# Side-chain substitutions in a minibinder against a Bet v I/major latex protein domain-containing protein

A binder at this site must cover exposed aromatic and aliphatic side chains while accommodating the charged and polar groups among them. Burying the former is generally favorable, whereas taking water from the latter is costly unless a new partner replaces it. The target is a Bet v I/major latex protein domain-containing protein from the BOP clade of grasses, possibly a single domain of it, and the binder has three helices and 77 residues.

Target sequence: MGRAMAVDAAAAVDDGKSSWPEVVGWDGFTAMIKIKADRQDVTIEFHAVGDNVAPDEDDHRVRIFLEHHVVAQTPVVG

Starting binder: MKLKKKLLKKLQKLAKNFDKKNDLDELKKEFEKMMDEFLRLLKEGGPGPDDTKDVIKLLKEIFKDFMAFYKVMKKKQ

This is the structural model for those sequences.
């Protein structure tokens, strides 16, 4: 009972990791593979730093922002 | 052994090689070779129908993700 309630409240409680600060500075492909290995249920978008992105949120999406082919910002679910 | 794990391990190997060589054209060639190999494995009879459907879905998603990455990288050339 209590375990399930806590999981629903925290988006990354089970194996639902929602943030990848460790991939900042990695190449985009290596970051993509790390994220897919951790969360096979997410779709990955690639953007350049400064690109306009839709202001929506999606629990099954991770946006990767690249600068000179490396991850410039912490990828997060959203 | 599950094909899904084998696919993820192969992808990790490709990422390691790309990190070392930083050769986008070689990465694309190796990625497409891997996709072809897994598609052949699935046609020749995978470990089961349910595992086959999961691997096909993952292959489609990985292909889409890779092409999105590749497009962004080529734009900077």

All structures and outcomes here are computed, and none is a laboratory measurement. Each variant carries substitutions in the binder and is compared with the running best, initially the starting design.

(1) For p.Leu58Phe, predicted binding to the target is higher. Leu58, in the binder's third helix, has no persistent contact with the target, whereas phenylalanine rests against the target's Gln40. The larger ring probably bridges a gap that leucine leaves open. This variant becomes the running best.

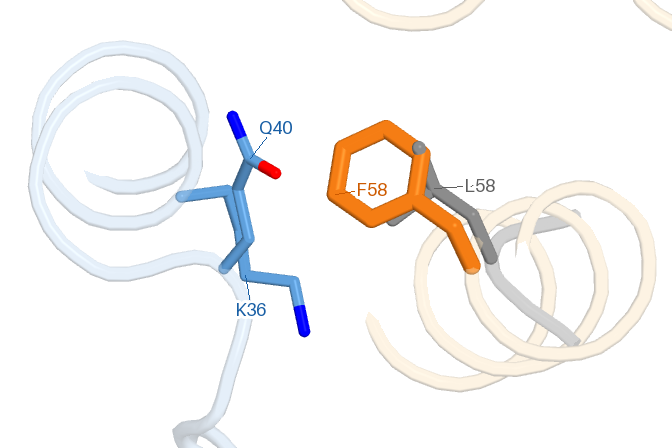
The p.Leu58Phe substitution near the target's Lys36 and Gln40, with the old side chain in gray, the new one in orange and target residues in blue. Only one of the repeated predictions is pictured each time, with dashes for its possible hydrogen bonds; some don't hold up in repeat predictions, and the text doesn't count them.

(2) With p.Phe58Ser, the predicted binding verdict is much worse. The ring that met the target's Gln40 is gone, and no reliable binding arrangement emerges. Since leucine was tolerated without that contact, hydrophobic bulk here may also support the binder's own helices.

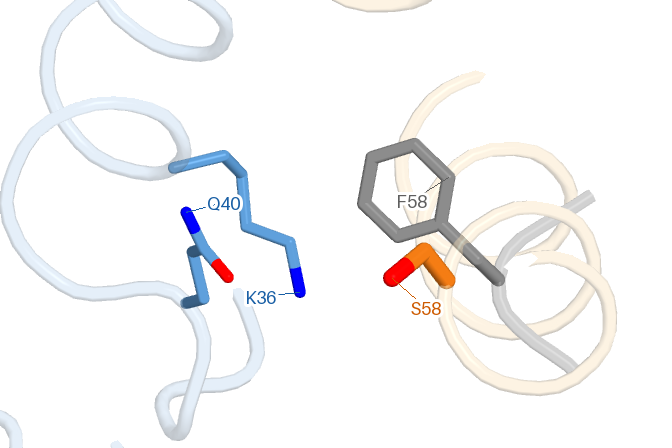
The p.Phe58Ser substitution beside the target's Lys36 and Gln40.

(3) The pair p.Ala15Ser/p.Leu27Met is expected to leave a far weaker binder. In the running best, Ala15 of the first helix fits against the target's Phe29 and Thr30, and Leu27 of the second also meets Phe29. The variant cannot be placed with confidence. A hydroxyl or a more flexible chain could each disturb the enclosure of that ring, but their effects are not separable.

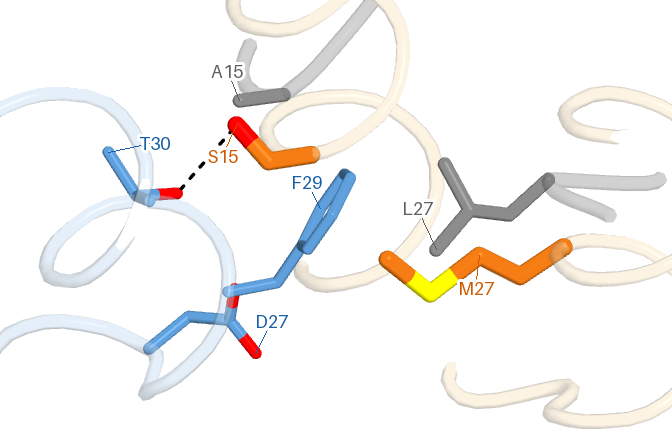
The p.Ala15Ser/p.Leu27Met pair with the target's Asp27, Phe29 and Thr30.

(4) The p.Lys64Met variant looks, in the prediction, essentially unchanged. Neither side chain at this third-helix position engages the target consistently, which probably explains the indifference. The binder's Asp65 gains a hydrogen bond to the backbone of the target's Ile44 without evident benefit, and Lys64 is retained.

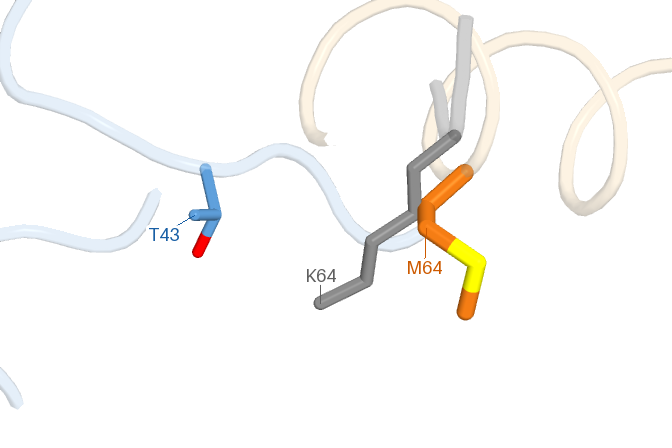
The p.Lys64Met substitution and the target's Thr43.

(5) Evaluation of p.Leu14Arg/p.Leu27Phe predicts a strongly detrimental effect. Both original leucines, on the first and second helices, lie against the target's Phe29, and the variant has no dependable docked structure. A charge beside that ring, crowding by a second ring, or both may be responsible.

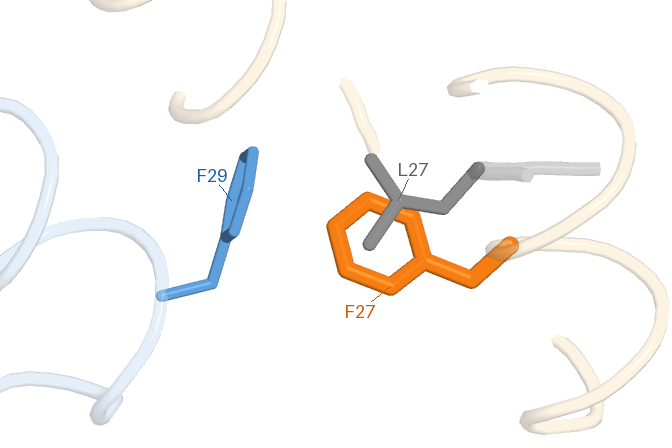
The p.Leu27Phe substitution beside the target's Phe29.

(6) For p.Leu27Ile/p.Asp65Ile, modelled binding is far lower. Besides reshaping a neighbor of the target's Phe29, the pair removes a third-helix aspartate that touches the target's Met32 and Ile44 and forms a salt bridge with its Lys36. Isoleucine cannot supply that charge, although the variant's placement is too uncertain to show which change matters.

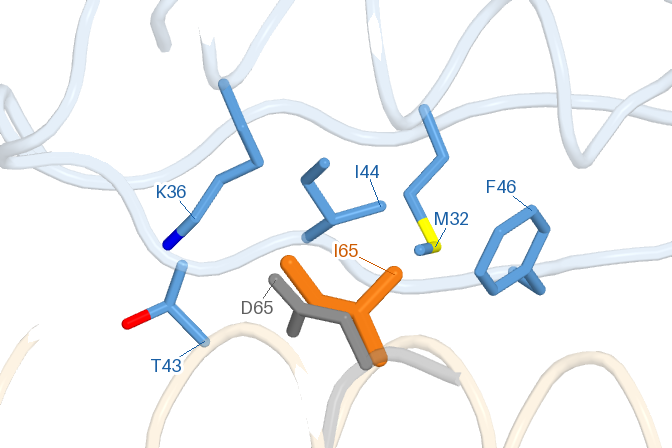
The p.Asp65Ile substitution, overlaid on the earlier design's pose, with the target's Met32, Lys36, Thr43, Ile44 and Phe46.

(7) The computed verdict on p.Ala15Ser/p.Phe58Gln is greatly worsened binding. Polar groups replace the methyl facing the target's Phe29 and Thr30 and the ring facing its Gln40, and no trustworthy complex results. Serine alone at position 58 has a similar effect, so glutamine might suffice to explain the loss.

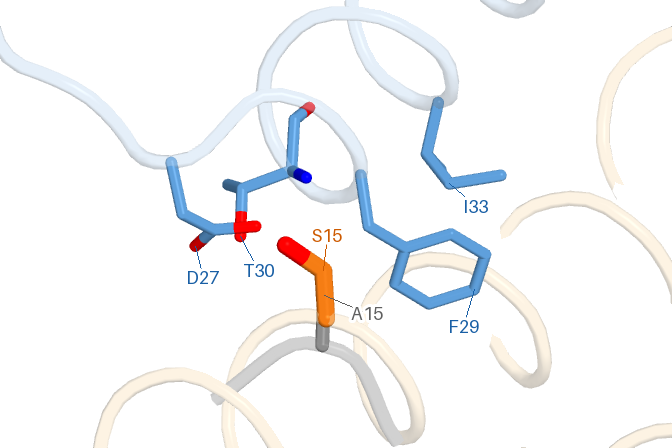
The p.Ala15Ser substitution, overlaid on the earlier design's pose, with the target's Asp27, Phe29, Thr30 and Ile33.

(8) The first-helix pair p.Leu8Arg/p.Phe18Trp leaves a binder predicted to be weaker. Leu8 sits against the target's Ala37, whereas arginine only grazes Ala37 and Gln40. Tryptophan keeps the contact of Phe18 with the target's Asp27, adds a hydrogen bond to it and reaches Phe29. The third helix also gains contacts with the target's Met32 and Lys36. Losing the leucine may outweigh these additions, though tryptophan could carry its own cost.

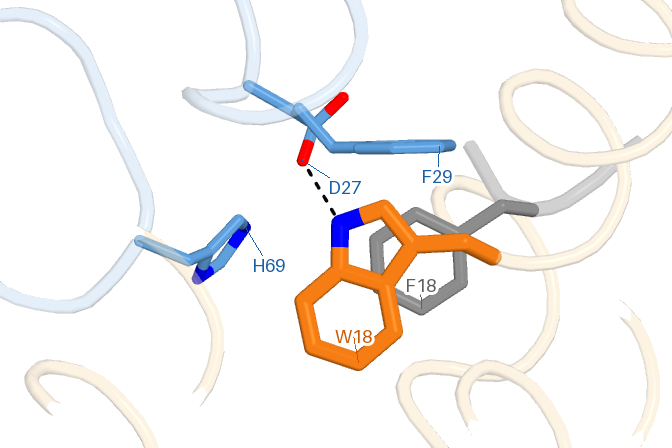
The p.Phe18Trp substitution with the target's Asp27, Phe29 and His69.

(9) The p.Leu27Ile/p.Asp65Asn variant looks like a large step backward in the prediction. Asparagine roughly preserves the shape of aspartate but cannot form its salt bridge with the target's Lys36, and the binding arrangement is again unresolved. Because both position-65 variants also carry Ile27 in place of the leucine beside the target's Phe29, neither proves the charge essential.

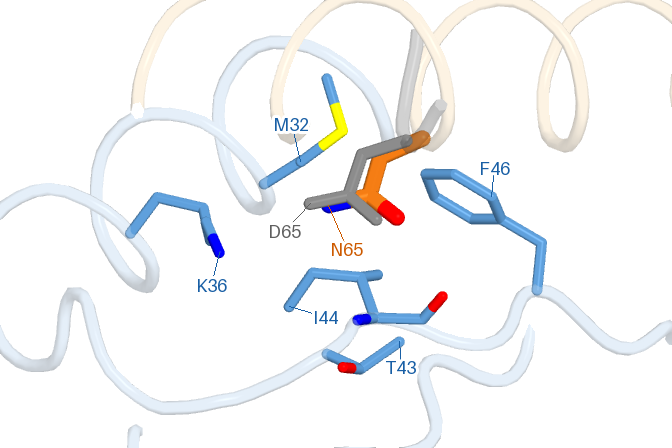
The p.Asp65Asn substitution with the target's Met32, Lys36, Thr43, Ile44 and Phe46.

(10) On evaluation, p.Asp19Leu/p.Glu61Val is predicted to be detrimental. In the first helix, leucine replaces a like-charge approach to the target's Asp27 with direct contact. In the third, valine gives up the salt bridge of Glu61 with the target's Lys36 and merely brushes Lys36, Val42 and Thr43. The Asp65 hydrogen bond to the target's Ile44 backbone reappears. Either nonpolar replacement may suit its charged surroundings poorly.

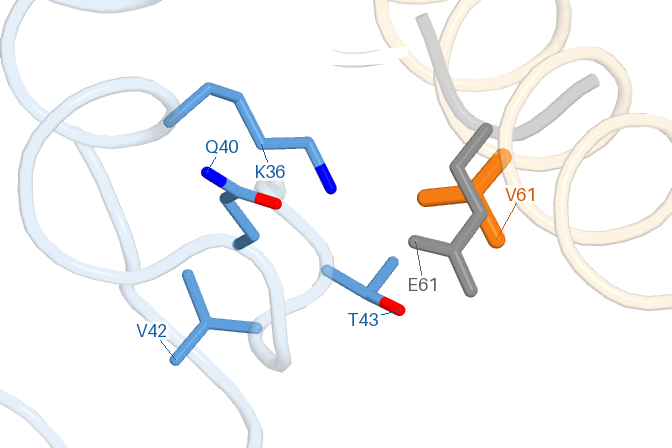
The p.Glu61Val substitution with the target's Lys36, Gln40, Val42 and Thr43.

(11) For p.Phe18Met, expected binding is lower. Phenylalanine lies against the target's Asp27, while methionine keeps no lasting contact. A rigid, flat ring seems to fill this edge of the interface better than a flexible chain.

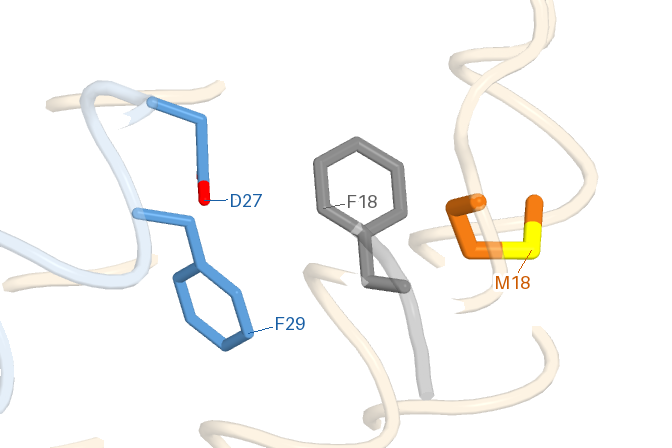
The p.Phe18Met substitution near the target's Asp27 and Phe29.

(12) With p.Ile62Thr, the predicted binding verdict is greatly improved. Both side chains contact the target's Lys36 from the third helix. Around them, the binder's Phe58 gains contact with Lys36, its Lys4 with Gln40 and its Glu61 with Thr43, although Glu61 loses its salt bridge. The smaller, more polar threonine may let the helix settle closer around the lysine. This variant becomes the running best.

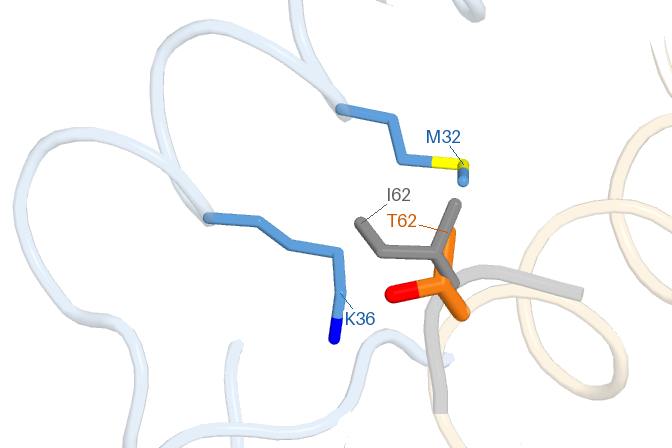
The p.Ile62Thr substitution beside the target's Met32 and Lys36.

(13) The p.Gln12Glu substitution leaves a binder predicted to be about equally good. Both residues only skim the target's Ile33 and Ala37 from the first helix, so the added charge probably remains in water. Gln12 is retained.

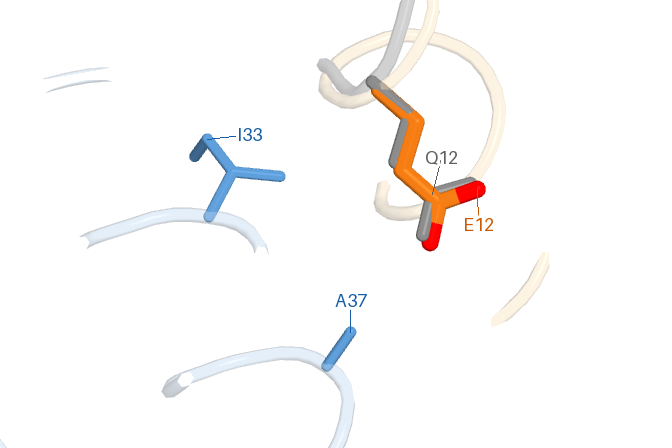
The p.Gln12Glu substitution near the target's Ile33 and Ala37.

(14) The p.Phe58His/p.Val72Ile variant looks much poorer in the model. In the running best, Phe58 meets the target's Lys36 and Gln40, and Val72, further along the third helix, meets its Phe46. No convincing complex is obtained. Histidine fits the pattern of polar residues faring badly at position 58, but crowding by isoleucine cannot be excluded.

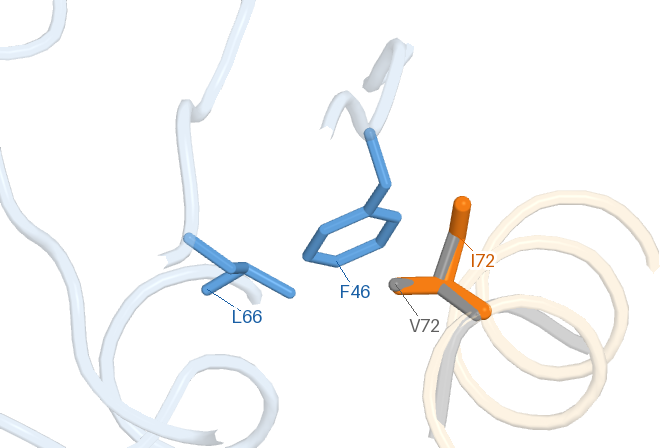
The p.Val72Ile substitution with the target's Phe46 and Leu66.

(15) Evaluation of p.Lys4Met/p.Asn22Arg predicts a beneficial effect. Early in the first helix, methionine keeps the contact of Lys4 with the target's Gln40 but loses its hydrogen bond. In the following loop, where Asn22 had no regular partner, arginine forms a salt bridge with the target's Asp27 and a hydrogen bond to its His69. The binder's Ala15 gains the target's Ile33, Leu8 and Leu14 loosen from Gln40 and Phe29 respectively, and Asp19 no longer lies close to Asp27. Arginine's reach is a plausible cause, though it is not isolated. Both substitutions enter the running best.

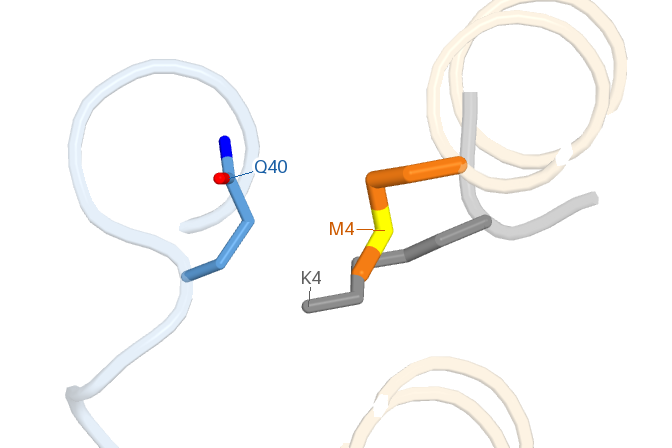
The p.Lys4Met substitution beside the target's Gln40.

(16) For p.Leu14Asp/p.Leu27Val, computed binding is far lower. Leu14 now only grazes the target's Phe29, while Leu27 still rests on it, and the variant's position on the target is uncertain. A carboxylate and a shortened side chain may disrupt this hydrophobic pocket or the binder's own core.

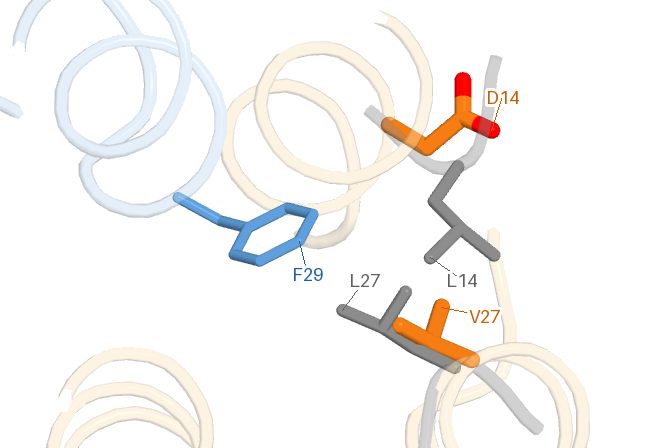
The p.Leu14Asp/p.Leu27Val pair, overlaid on the earlier design's pose, with the target's Phe29.

(17) With p.Lys76Met, the predicted binding verdict is improved. At the end of the third helix, lysine touches the target's His68 and hydrogen-bonds to its backbone. Methionine forfeits that bond but lies against the target's Ala48 and Leu66 as well as His68, suggesting that this patch prefers a nonpolar chain. The binder's Leu14 and Val72 regain the target's Phe29 and Phe46, respectively. These gains apparently offset the loss of the Arg22 salt bridge and of the Glu61 contact with the target's Thr43, and the return of Asp19 toward its Asp27. The substitution is kept.

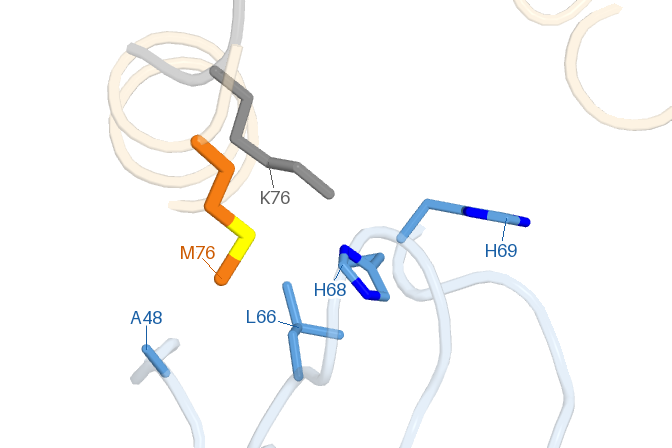
The p.Lys76Met substitution with the target's Ala48, Leu66, His68 and His69.

The best design overall is p.Lys4Met/p.Asn22Arg/p.Leu58Phe/p.Ile62Thr/p.Lys76Met. It is predicted to bind far better than the starting design, and its interface is modelled with confidence.

Final binder: MKLMKKLLKKLQKLAKNFDKKRDLDELKKEFEKMMDEFLRLLKEGGPGPDDTKDVIKFLKETFKDFMAFYKVMKKMQ

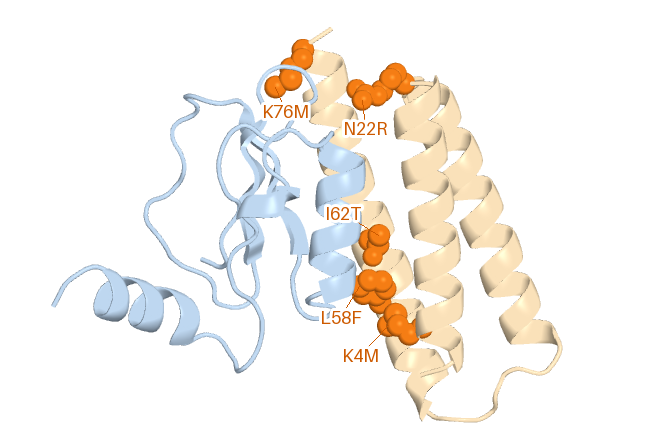
The final complex, with the target in pale blue, the binder in pale orange and side chains that differ from the start as orange spheres.

The predictions favor a nonpolar enclosure for the target's Phe29, supplied by the binder's Leu14, Ala15, Phe18, Leu27, Phe31, Phe66 and Phe69. Leu8 and Leu11 extend this surface over the target's Ala37 and Ile33. Around the target's Lys36 and Gln40, the favored binder has a large hydrophobic residue at position 58, a small polar threonine at 62 and aspartate at 65 to pair with the lysine. The target's Phe46, Ala48 and Leu66 are best served by nonpolar side chains, here Phe69, Val72 and Met76. A long hydrogen-bond donor at binder position 22 reaches the target's His69, although its benefit is seen only together with Met4.

The predictions disfavor polar residues at binder position 58 and methionine in place of the ring at 18. They also caution against altering Leu14, Ala15, Leu27 or Asp65, with the reservation that these are changed only in pairs. Positions 12 and 64 tolerate the substitutions tried, and an added hydrogen bond does not by itself ensure better predicted binding.